# Antibody Fv mutants against a Cystobacterineae carrier domain

The Fv covered a helical face and an adjoining loop of a carrier domain-containing protein from Cystobacterineae. This surface combined exposed hydrophobic side chains with a stretch of charged and polar ones. All structures and binding effects described here were predicted by computation, and none was measured.

Target: MELNERIGKALRAAGMEDVPRSTSEPLAAYGMDSLLMVLSVAALEKEFSLRISGHEFSESSFESLDTLARWLRRLGAT

Starting Fv: VH: EVQLLESGGGLVQPGGSLRLSCAASGLTISNNYMTWVRQAPGKGLEWVSGIFGSGDDIYYADSVKGRFTISRDNSKNTLYLQMNSLRAEDTAVYYCAKAEGFFGYLEYWGQGTLVTVSS VL: DIQMTQSPSSLSASVGDRVTITCRSSQGIFLVLAWYQQKPEKAPQSLIYAAKVLNSGVPSRFSGSGSGTDFTLTISNLQPEDFATYYCQQYFEYPYTFGGGTKVEIK

Backbone model:
């Protein structure tokens, strides 16, 4: 399963009903807000078996699927 | 229903050792972030240690680092806390808890087991 | 370590009252704060996570608010079963840390 497909799975599990198909679309247009970001971090940790600390967290990482994928790769997601 | 049951508490002298167990039912320990939290008599809550996933991510509070070891036995669905070089300030009720995610609040708690460190 | 300062340390209230408990963190923790209720000689129980989301089975008279460093737990229409000690906890960074607790007593 490609990285972006796994990200989409995690976002849906966190409560995003519609996940954008274009990886550059703003996630805010699909309901990404501060609460969904927190829920999404938990889902992403589970999906990728990652350990994400608060100092690694940035709201700008949740701008699009592209920015999320880049961030998760820096944290060791494959 | 999720249940966490701690055991292994008791009276021990300073410098002694004790191993706590937390038997889980209704959840699988290997799939969850598990923690130990303690509460000294009449005092507040203090997070002690946590373990997640395959057991590679383990964290300790500074007050116990080097003396306590968190572990688990997935075949018994049981979490452990090995406590060495015990001190009077380690006297507390010790709770086992399940956290939701790595960024985790403590969703389910056991009932606790009392550890008393006294001469 | 992130310090959590909770106030007041205790309060007295009557059934039906509205009570407010505050929690402040020593640095920003976004929304990554939980509230727990503990009754005497019992384990704590999860009440609220993500600053404002009620856990399953928690009555709607409980509400949480805040973000960043300042957080509030509000209990409207206080009931006899709500007389307990309440703790906030940040779960933003290790070590997780708790506020000192607020004991809510019957007047």

Antibody residues carry HC (heavy chain) or LC (light chain), and residues without either label belong to the target. Numbering is sequential along each chain. Each mutant was built on and compared with the parent, the best design up to that point.

## 1. HC Phe52→Val / LC Phe92→Val

HC Phe52 in CDR-H2 rested against target Arg51, while LC Phe92 in CDR-L3 packed on Gly54 and hydrogen-bonded to it, backbone to backbone. Predicted binding was far worse than the parent's. No reliable pose emerged. Valine offers less surface than an aromatic ring, but either mutation could have been responsible.

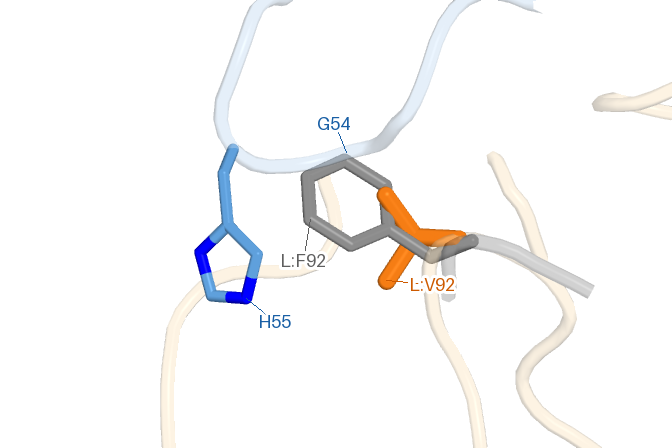
LC Phe92→Val near Gly54 and His55, with the old side chain gray, the new one orange and target residues blue. Only one of the repeated predictions is pictured each time, with dashes for its possible hydrogen bonds; the discussion ignores those that don't recur across predictions.

## 2. HC Gly53→Ala / LC Phe30→Met

HC Gly53 had no steady contact, whereas LC Phe30 in CDR-L1 lay across target Ser34, Met37, Val38, Phe57 and Glu59. The mutant was predicted to perform about on par with the parent, which was kept. The alanine stayed uninvolved and the methionine retained only Phe57. New packing by HC Phe102 on Ile52 and Ser53, and by HC Phe103 on Phe57, may have compensated.

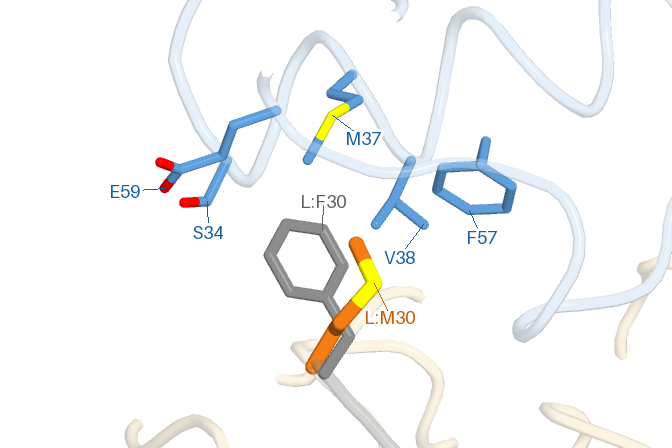
LC Phe30→Met with Ser34, Met37, Val38, Phe57 and Glu59.

## 3. HC Phe52→Thr / HC Asp57→Trp

Both CDR-H2 residues met target Arg51, the phenylalanine by packing and the aspartate through a salt bridge. The pair was predicted to be highly detrimental to binding. The complex could not be modelled with confidence; losing a ring at one site or adding bulk at the other may have disturbed the fit.

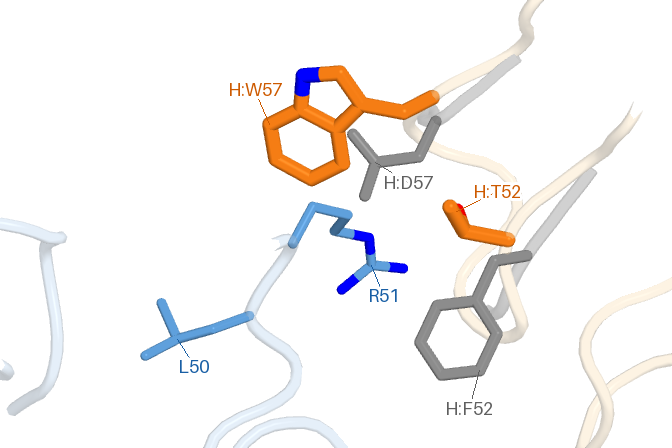
HC Phe52→Thr / HC Asp57→Trp laid onto the parent's pose, beside Leu50 and Arg51.

## 4. HC Asp57→Phe / LC Leu31→Phe

HC Asp57 paired with target Arg51, and LC Leu31 packed on Ser34 and Leu35. Computed affinity stood far below the parent's. There was no dependable pose to inspect, though either new ring might have crowded its site.

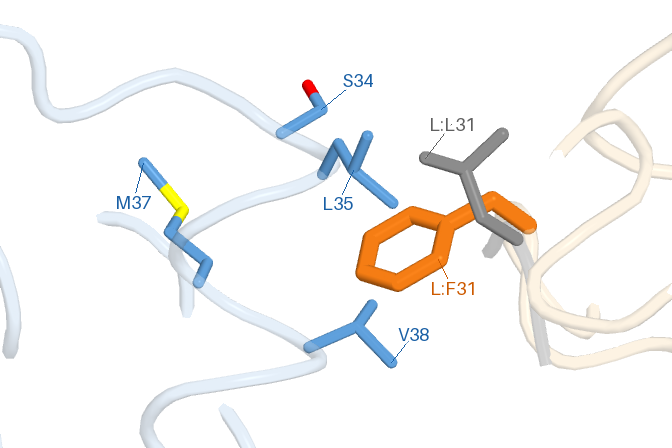
LC Leu31→Phe overlaid on the parent's pose, with Ser34, Leu35, Met37 and Val38.

## 5. LC Phe30→Met / LC Phe92→Gln

LC Phe30 covered the patch around target Met37 and Val38, and LC Phe92 sat on Gly54. Predicted recognition was much poorer than in the parent, and the binding mode was uncertain. Since the methionine had been tolerated in mutant 2, the glutamine was the likelier cause.

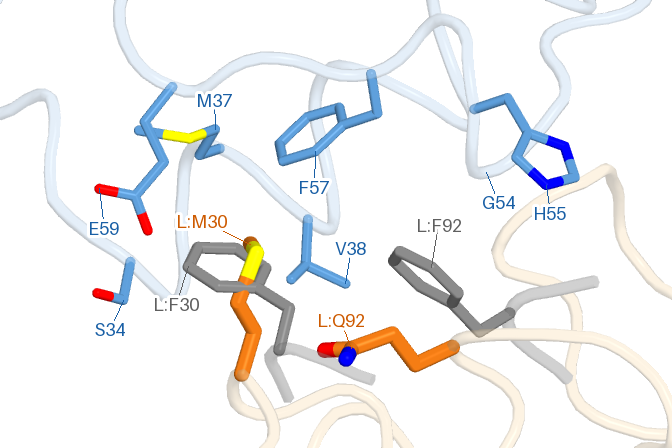
LC Phe30→Met / LC Phe92→Gln with Met37, Val38, Gly54, His55 and Phe57.

## 6. HC Asp57→Ser / LC Phe92→Pro

The old residues supplied the salt bridge to target Arg51 and the contacts with Gly54, respectively. Modelled binding was worse than the parent's. The serine made no lasting contact, and the proline kept the backbone hydrogen bond to Gly54 without packing on it. That bond needs no particular side chain, so the lost ring may have mattered, although the serine's share was unresolved.

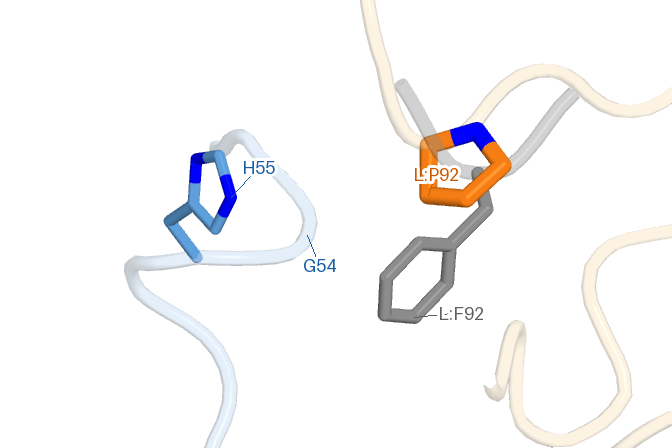
LC Phe92→Pro beside Gly54 and His55.

## 7. HC Asp57→Tyr

This mutation alone replaced the aspartate that paired with target Arg51. The mutant was predicted to perform far worse than the parent and yielded no trustworthy pose. Together with mutants 3 and 4, this suggested that the position had trouble accommodating an aromatic ring.

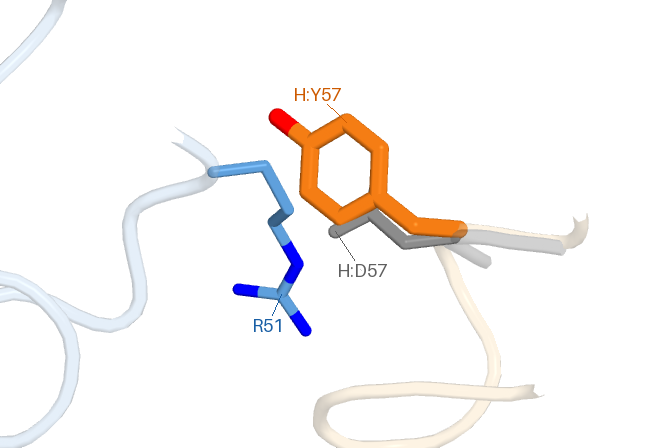
HC Asp57→Tyr placed on the parent's pose, near Arg51.

## 8. LC Tyr49→Met / LC Phe92→Ser

The framework residue LC Tyr49 only grazed target Leu39, while LC Phe92 engaged Gly54. The combination was predicted to be strongly detrimental, with no clear docking arrangement. Every replacement of LC Phe92 had now fared poorly, which hinted at a need for its ring, but none was tested alone.

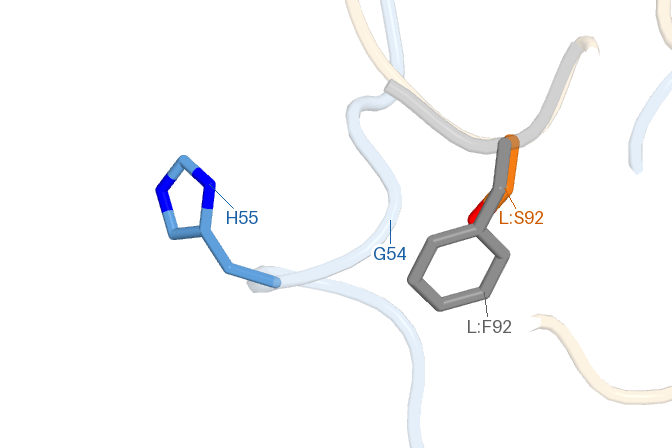
LC Phe92→Ser laid onto the parent's pose, by Gly54 and His55.

## 9. HC Glu100→Trp

HC Glu100 in CDR-H3 made slight contact with target Lys46. Expected affinity fell far below the parent's, and no convincing pose was found. Tryptophan removed a negative charge near the lysine and added bulk that may have distorted the loop.

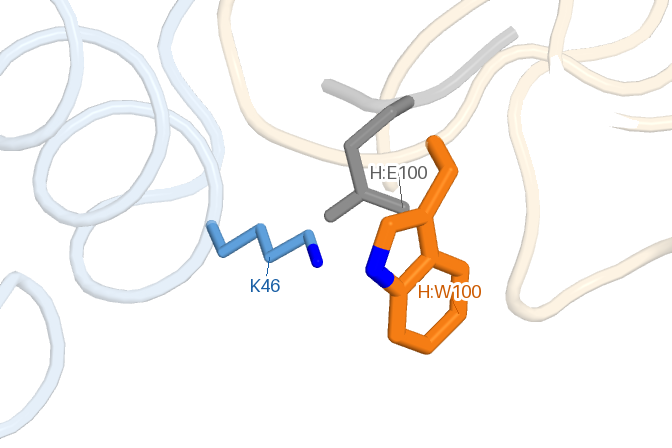
HC Glu100→Trp overlaid on the parent's pose, near Lys46.

## 10. HC Phe52→Tyr / LC Glu93→Asp

HC Phe52 packed on target Arg51, and LC Glu93 hydrogen-bonded to His55. Predicted recognition was roughly equal to the parent's, and neither mutation was kept. The tyrosine still lay against Arg51, and the aspartate held the bond to His55 while also packing on it. Preserving the ring and the carboxylate probably explained the similar result.

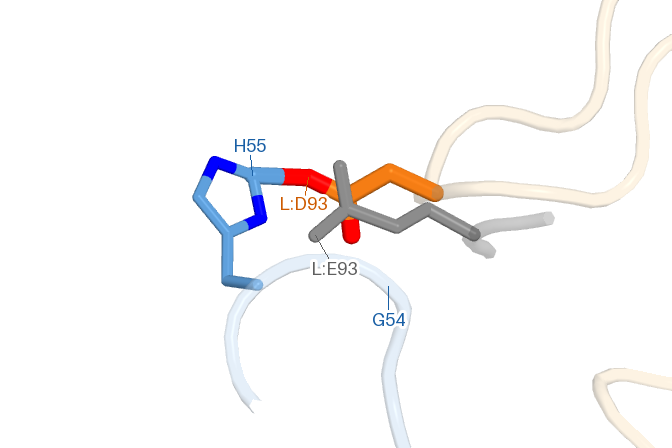
LC Glu93→Asp with Gly54 and His55.

## 11. HC Gly53→Glu / HC Phe103→Trp

HC Gly53 lacked a steady partner. HC Phe103 in CDR-H3 packed on target Val41 and Ser53, and its backbone hydrogen-bonded to Glu45. Predicted binding was better than the parent's, and this mutant became the new parent.

The tryptophan kept the Glu45 bond and spanned Val38, Val41, Gly54 and Phe57, while HC Phe102 gained packing on Ile52 and Ser53. The glutamate only brushed Ser49. The larger ring plausibly filled the hydrophobic site more completely, though its effect was not isolated.

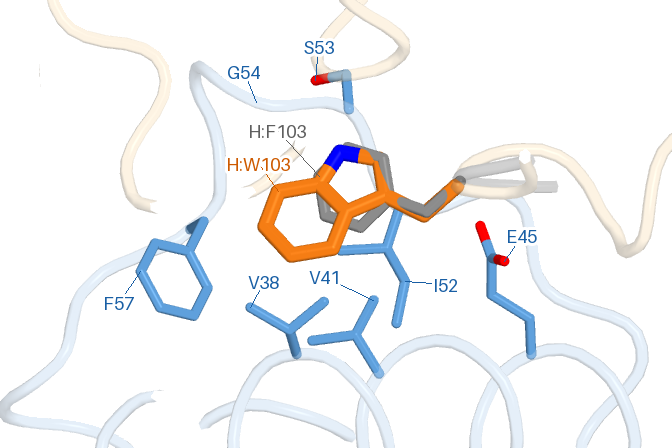
HC Phe103→Trp among Val38, Val41, Glu45, Gly54 and Phe57.

## 12. HC Gly101→Ser

HC Gly101 in CDR-H3 made only glancing contact with target Glu45. The mutant was predicted to outperform the parent and was carried forward. The serine hydrogen-bonded to Glu45, so the gain probably came from giving that carboxylate a donor while adding little bulk.

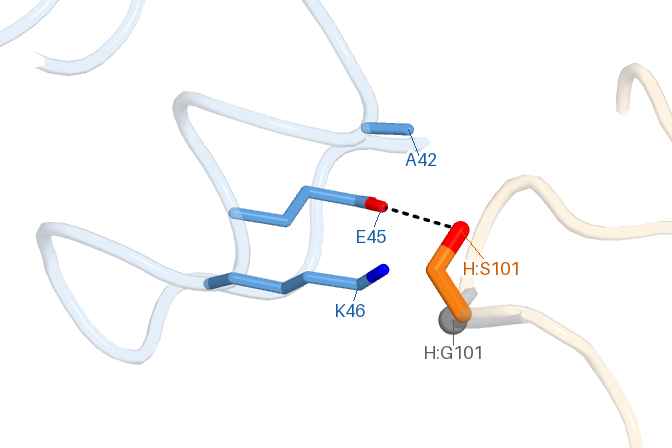
HC Gly101→Ser with Ala42, Glu45 and Lys46.

## 13. HC Phe102→Leu / LC Leu31→Tyr

HC Phe102 lay along target Arg51, Ile52 and Ser53, and LC Leu31 touched Ser34, Leu35 and Val38. The pair was predicted to be detrimental to binding. The new leucine scarcely reached Glu45 and Leu50, and the tyrosine retained only Ser34. Lost packing at either site could have accounted for the decline.

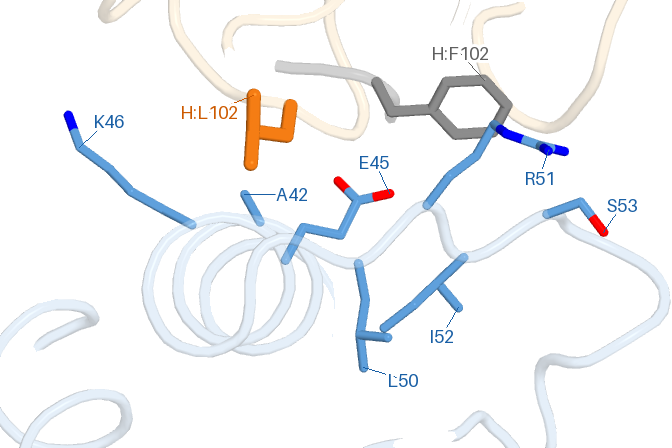
HC Phe102→Leu with Glu45, Leu50, Arg51, Ile52 and Ser53.

## 14. HC Asp57→Asn / LC Glu93→Asp

HC Asp57 packed and formed a salt bridge with target Arg51, while LC Glu93 lay against His55 and bonded to its backbone. Computed affinity stood above the parent's, and both mutations were kept.

The asparagine had no steady contact, so that salt bridge was apparently dispensable. The shorter LC Asp93 packed on Ser53 and Gly54 and hydrogen-bonded to His55. HC Glu53 also gained a bond to Ser49, and HC Glu100 and HC Ser101 packed on Lys46 and Glu45, respectively. The benefit may have come from this broader resettling.

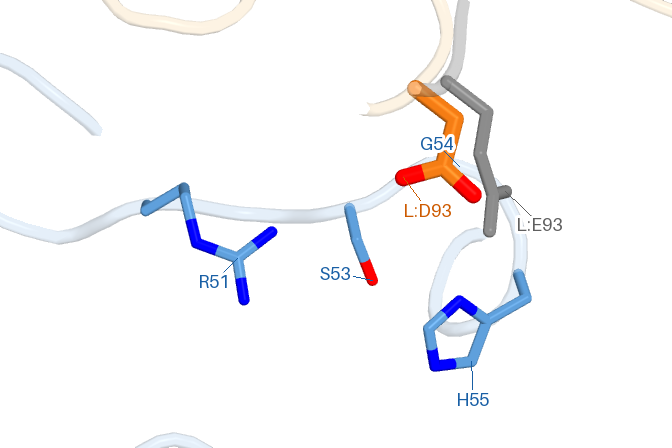
LC Glu93→Asp with Arg51, Ser53, Gly54 and His55.

## 15. HC Asn32→Trp / HC Phe102→Gln

HC Asn32 in CDR-H1 skimmed target Lys46, and HC Phe102 packed on Arg51 while its backbone bonded to Glu45. Predicted recognition was poorer than in the parent.

The tryptophan hardly engaged Lys46. The glutamine kept the Glu45 bond and added one to the Ile52 backbone, but left Arg51, which HC Phe52 now touched. HC Glu53, HC Glu100 and HC Trp103 lost their polar links to Ser49, Lys46 and Ile52, respectively, which probably outweighed the gains.

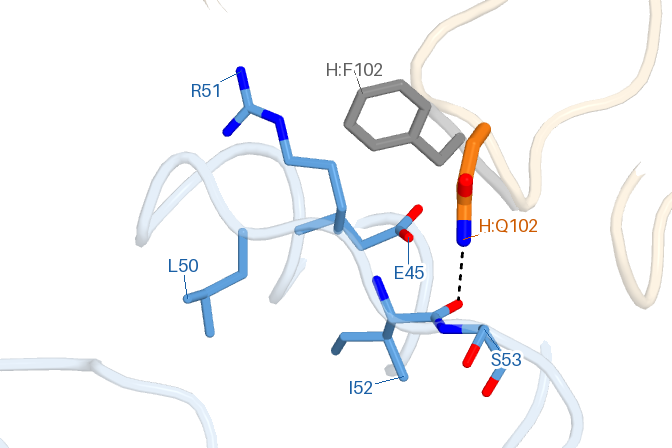
HC Phe102→Gln with Glu45, Arg51 and Ile52.

## 16. HC Ser101→Asn / LC Ala50→Arg

HC Ser101 nestled against target Ala42 and Glu45, hydrogen-bonding to the latter, and LC Ala50 lightly touched Leu35 and Val38. Modelled binding was far worse than the parent's, with no well-defined pose. Asparagine may have been too large for its niche, or arginine ill-suited to hydrophobic neighbors.

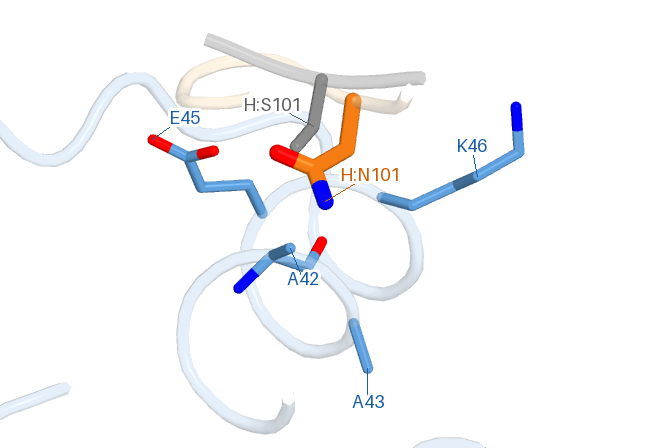
HC Ser101→Asn placed on the parent's pose, with Ala42, Glu45 and Lys46.

## 17. LC Val53→Pro / LC Tyr94→Asn

LC Val53 in CDR-L2 packed on target Leu35, and LC Tyr94 in CDR-L3 had no regular partner. The mutant was predicted to perform better than the parent and replaced it. The proline stayed on Leu35, the asparagine just reached Arg51, and HC Asn32 gained a hydrogen bond to Lys46. The contacts at the mutated sites did little to explain the gain.

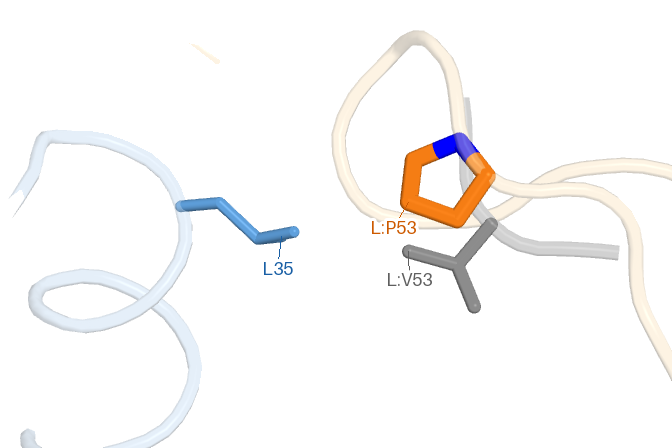
LC Val53→Pro beside Leu35.

## 18. HC Glu53→Pro / HC Ser101→Thr

HC Glu53 hydrogen-bonded to target Ser49, while HC Ser101 packed on and bonded to both Glu45 and Ala42, the latter through the target's backbone. The pair was predicted to be detrimental to binding.

The proline lost Ser49. The threonine kept the Glu45 bond and packed on Ala42 and Lys46, but lost the Ala42 bond. HC Asn31 and HC Asn32 also released Lys46, and LC Asp93 left Ser53. Extra packing by HC Phe102 apparently could not offset the weakened polar network.

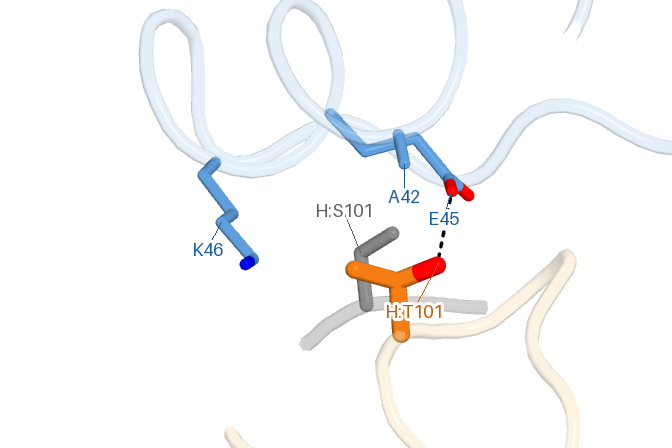
HC Ser101→Thr with Ala42, Glu45 and Lys46.

## Final design and target preferences

Mutant 17 was the best overall, with a confidently modelled interface and predicted binding far better than the starting Fv's. It carried HC Gly53→Glu / HC Asp57→Asn / HC Gly101→Ser / HC Phe103→Trp and LC Val53→Pro / LC Glu93→Asp / LC Tyr94→Asn.

Final Fv: VH: EVQLLESGGGLVQPGGSLRLSCAASGLTISNNYMTWVRQAPGKGLEWVSGIFESGDNIYYADSVKGRFTISRDNSKNTLYLQMNSLRAEDTAVYYCAKAESFWGYLEYWGQGTLVTVSS VL: DIQMTQSPSSLSASVGDRVTITCRSSQGIFLVLAWYQQKPEKAPQSLIYAAKPLNSGVPSRFSGSGSGTDFTLTISNLQPEDFATYYCQQYFDNPYTFGGGTKVEIK

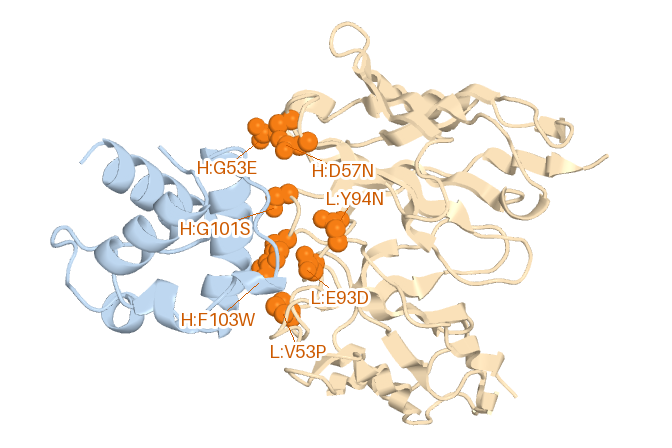
The final complex, with the target pale blue, the binder pale orange and side chains that differ from the start as orange spheres.

The predictions favored designs with aromatic cover over the target's exposed surface: HC Trp103 on Val38, Val41 and Phe57, HC Phe102 along Leu50 and Arg51, and LC Phe92 on Gly54. LC Phe30 covered Met37 and its neighbors, though methionine was tolerated there in one pairing.

On the polar side, they favored a small donor, HC Ser101, for Glu45, backed by the main chain of HC Phe102 and HC Trp103. Lys46 was held by HC Glu100, HC Asn31 and HC Asn32, Ser49 by HC Glu53, and Arg51 by a salt bridge from LC Asp93.

The clearest things to avoid, each tested alone, were tyrosine in place of HC Asp57 and tryptophan in place of HC Glu100. On the weaker evidence of paired mutations, the predictions also disfavored removing the ring of HC Phe52, HC Phe102 or LC Phe92, enlarging HC Ser101, and putting an aromatic in place of LC Leu31.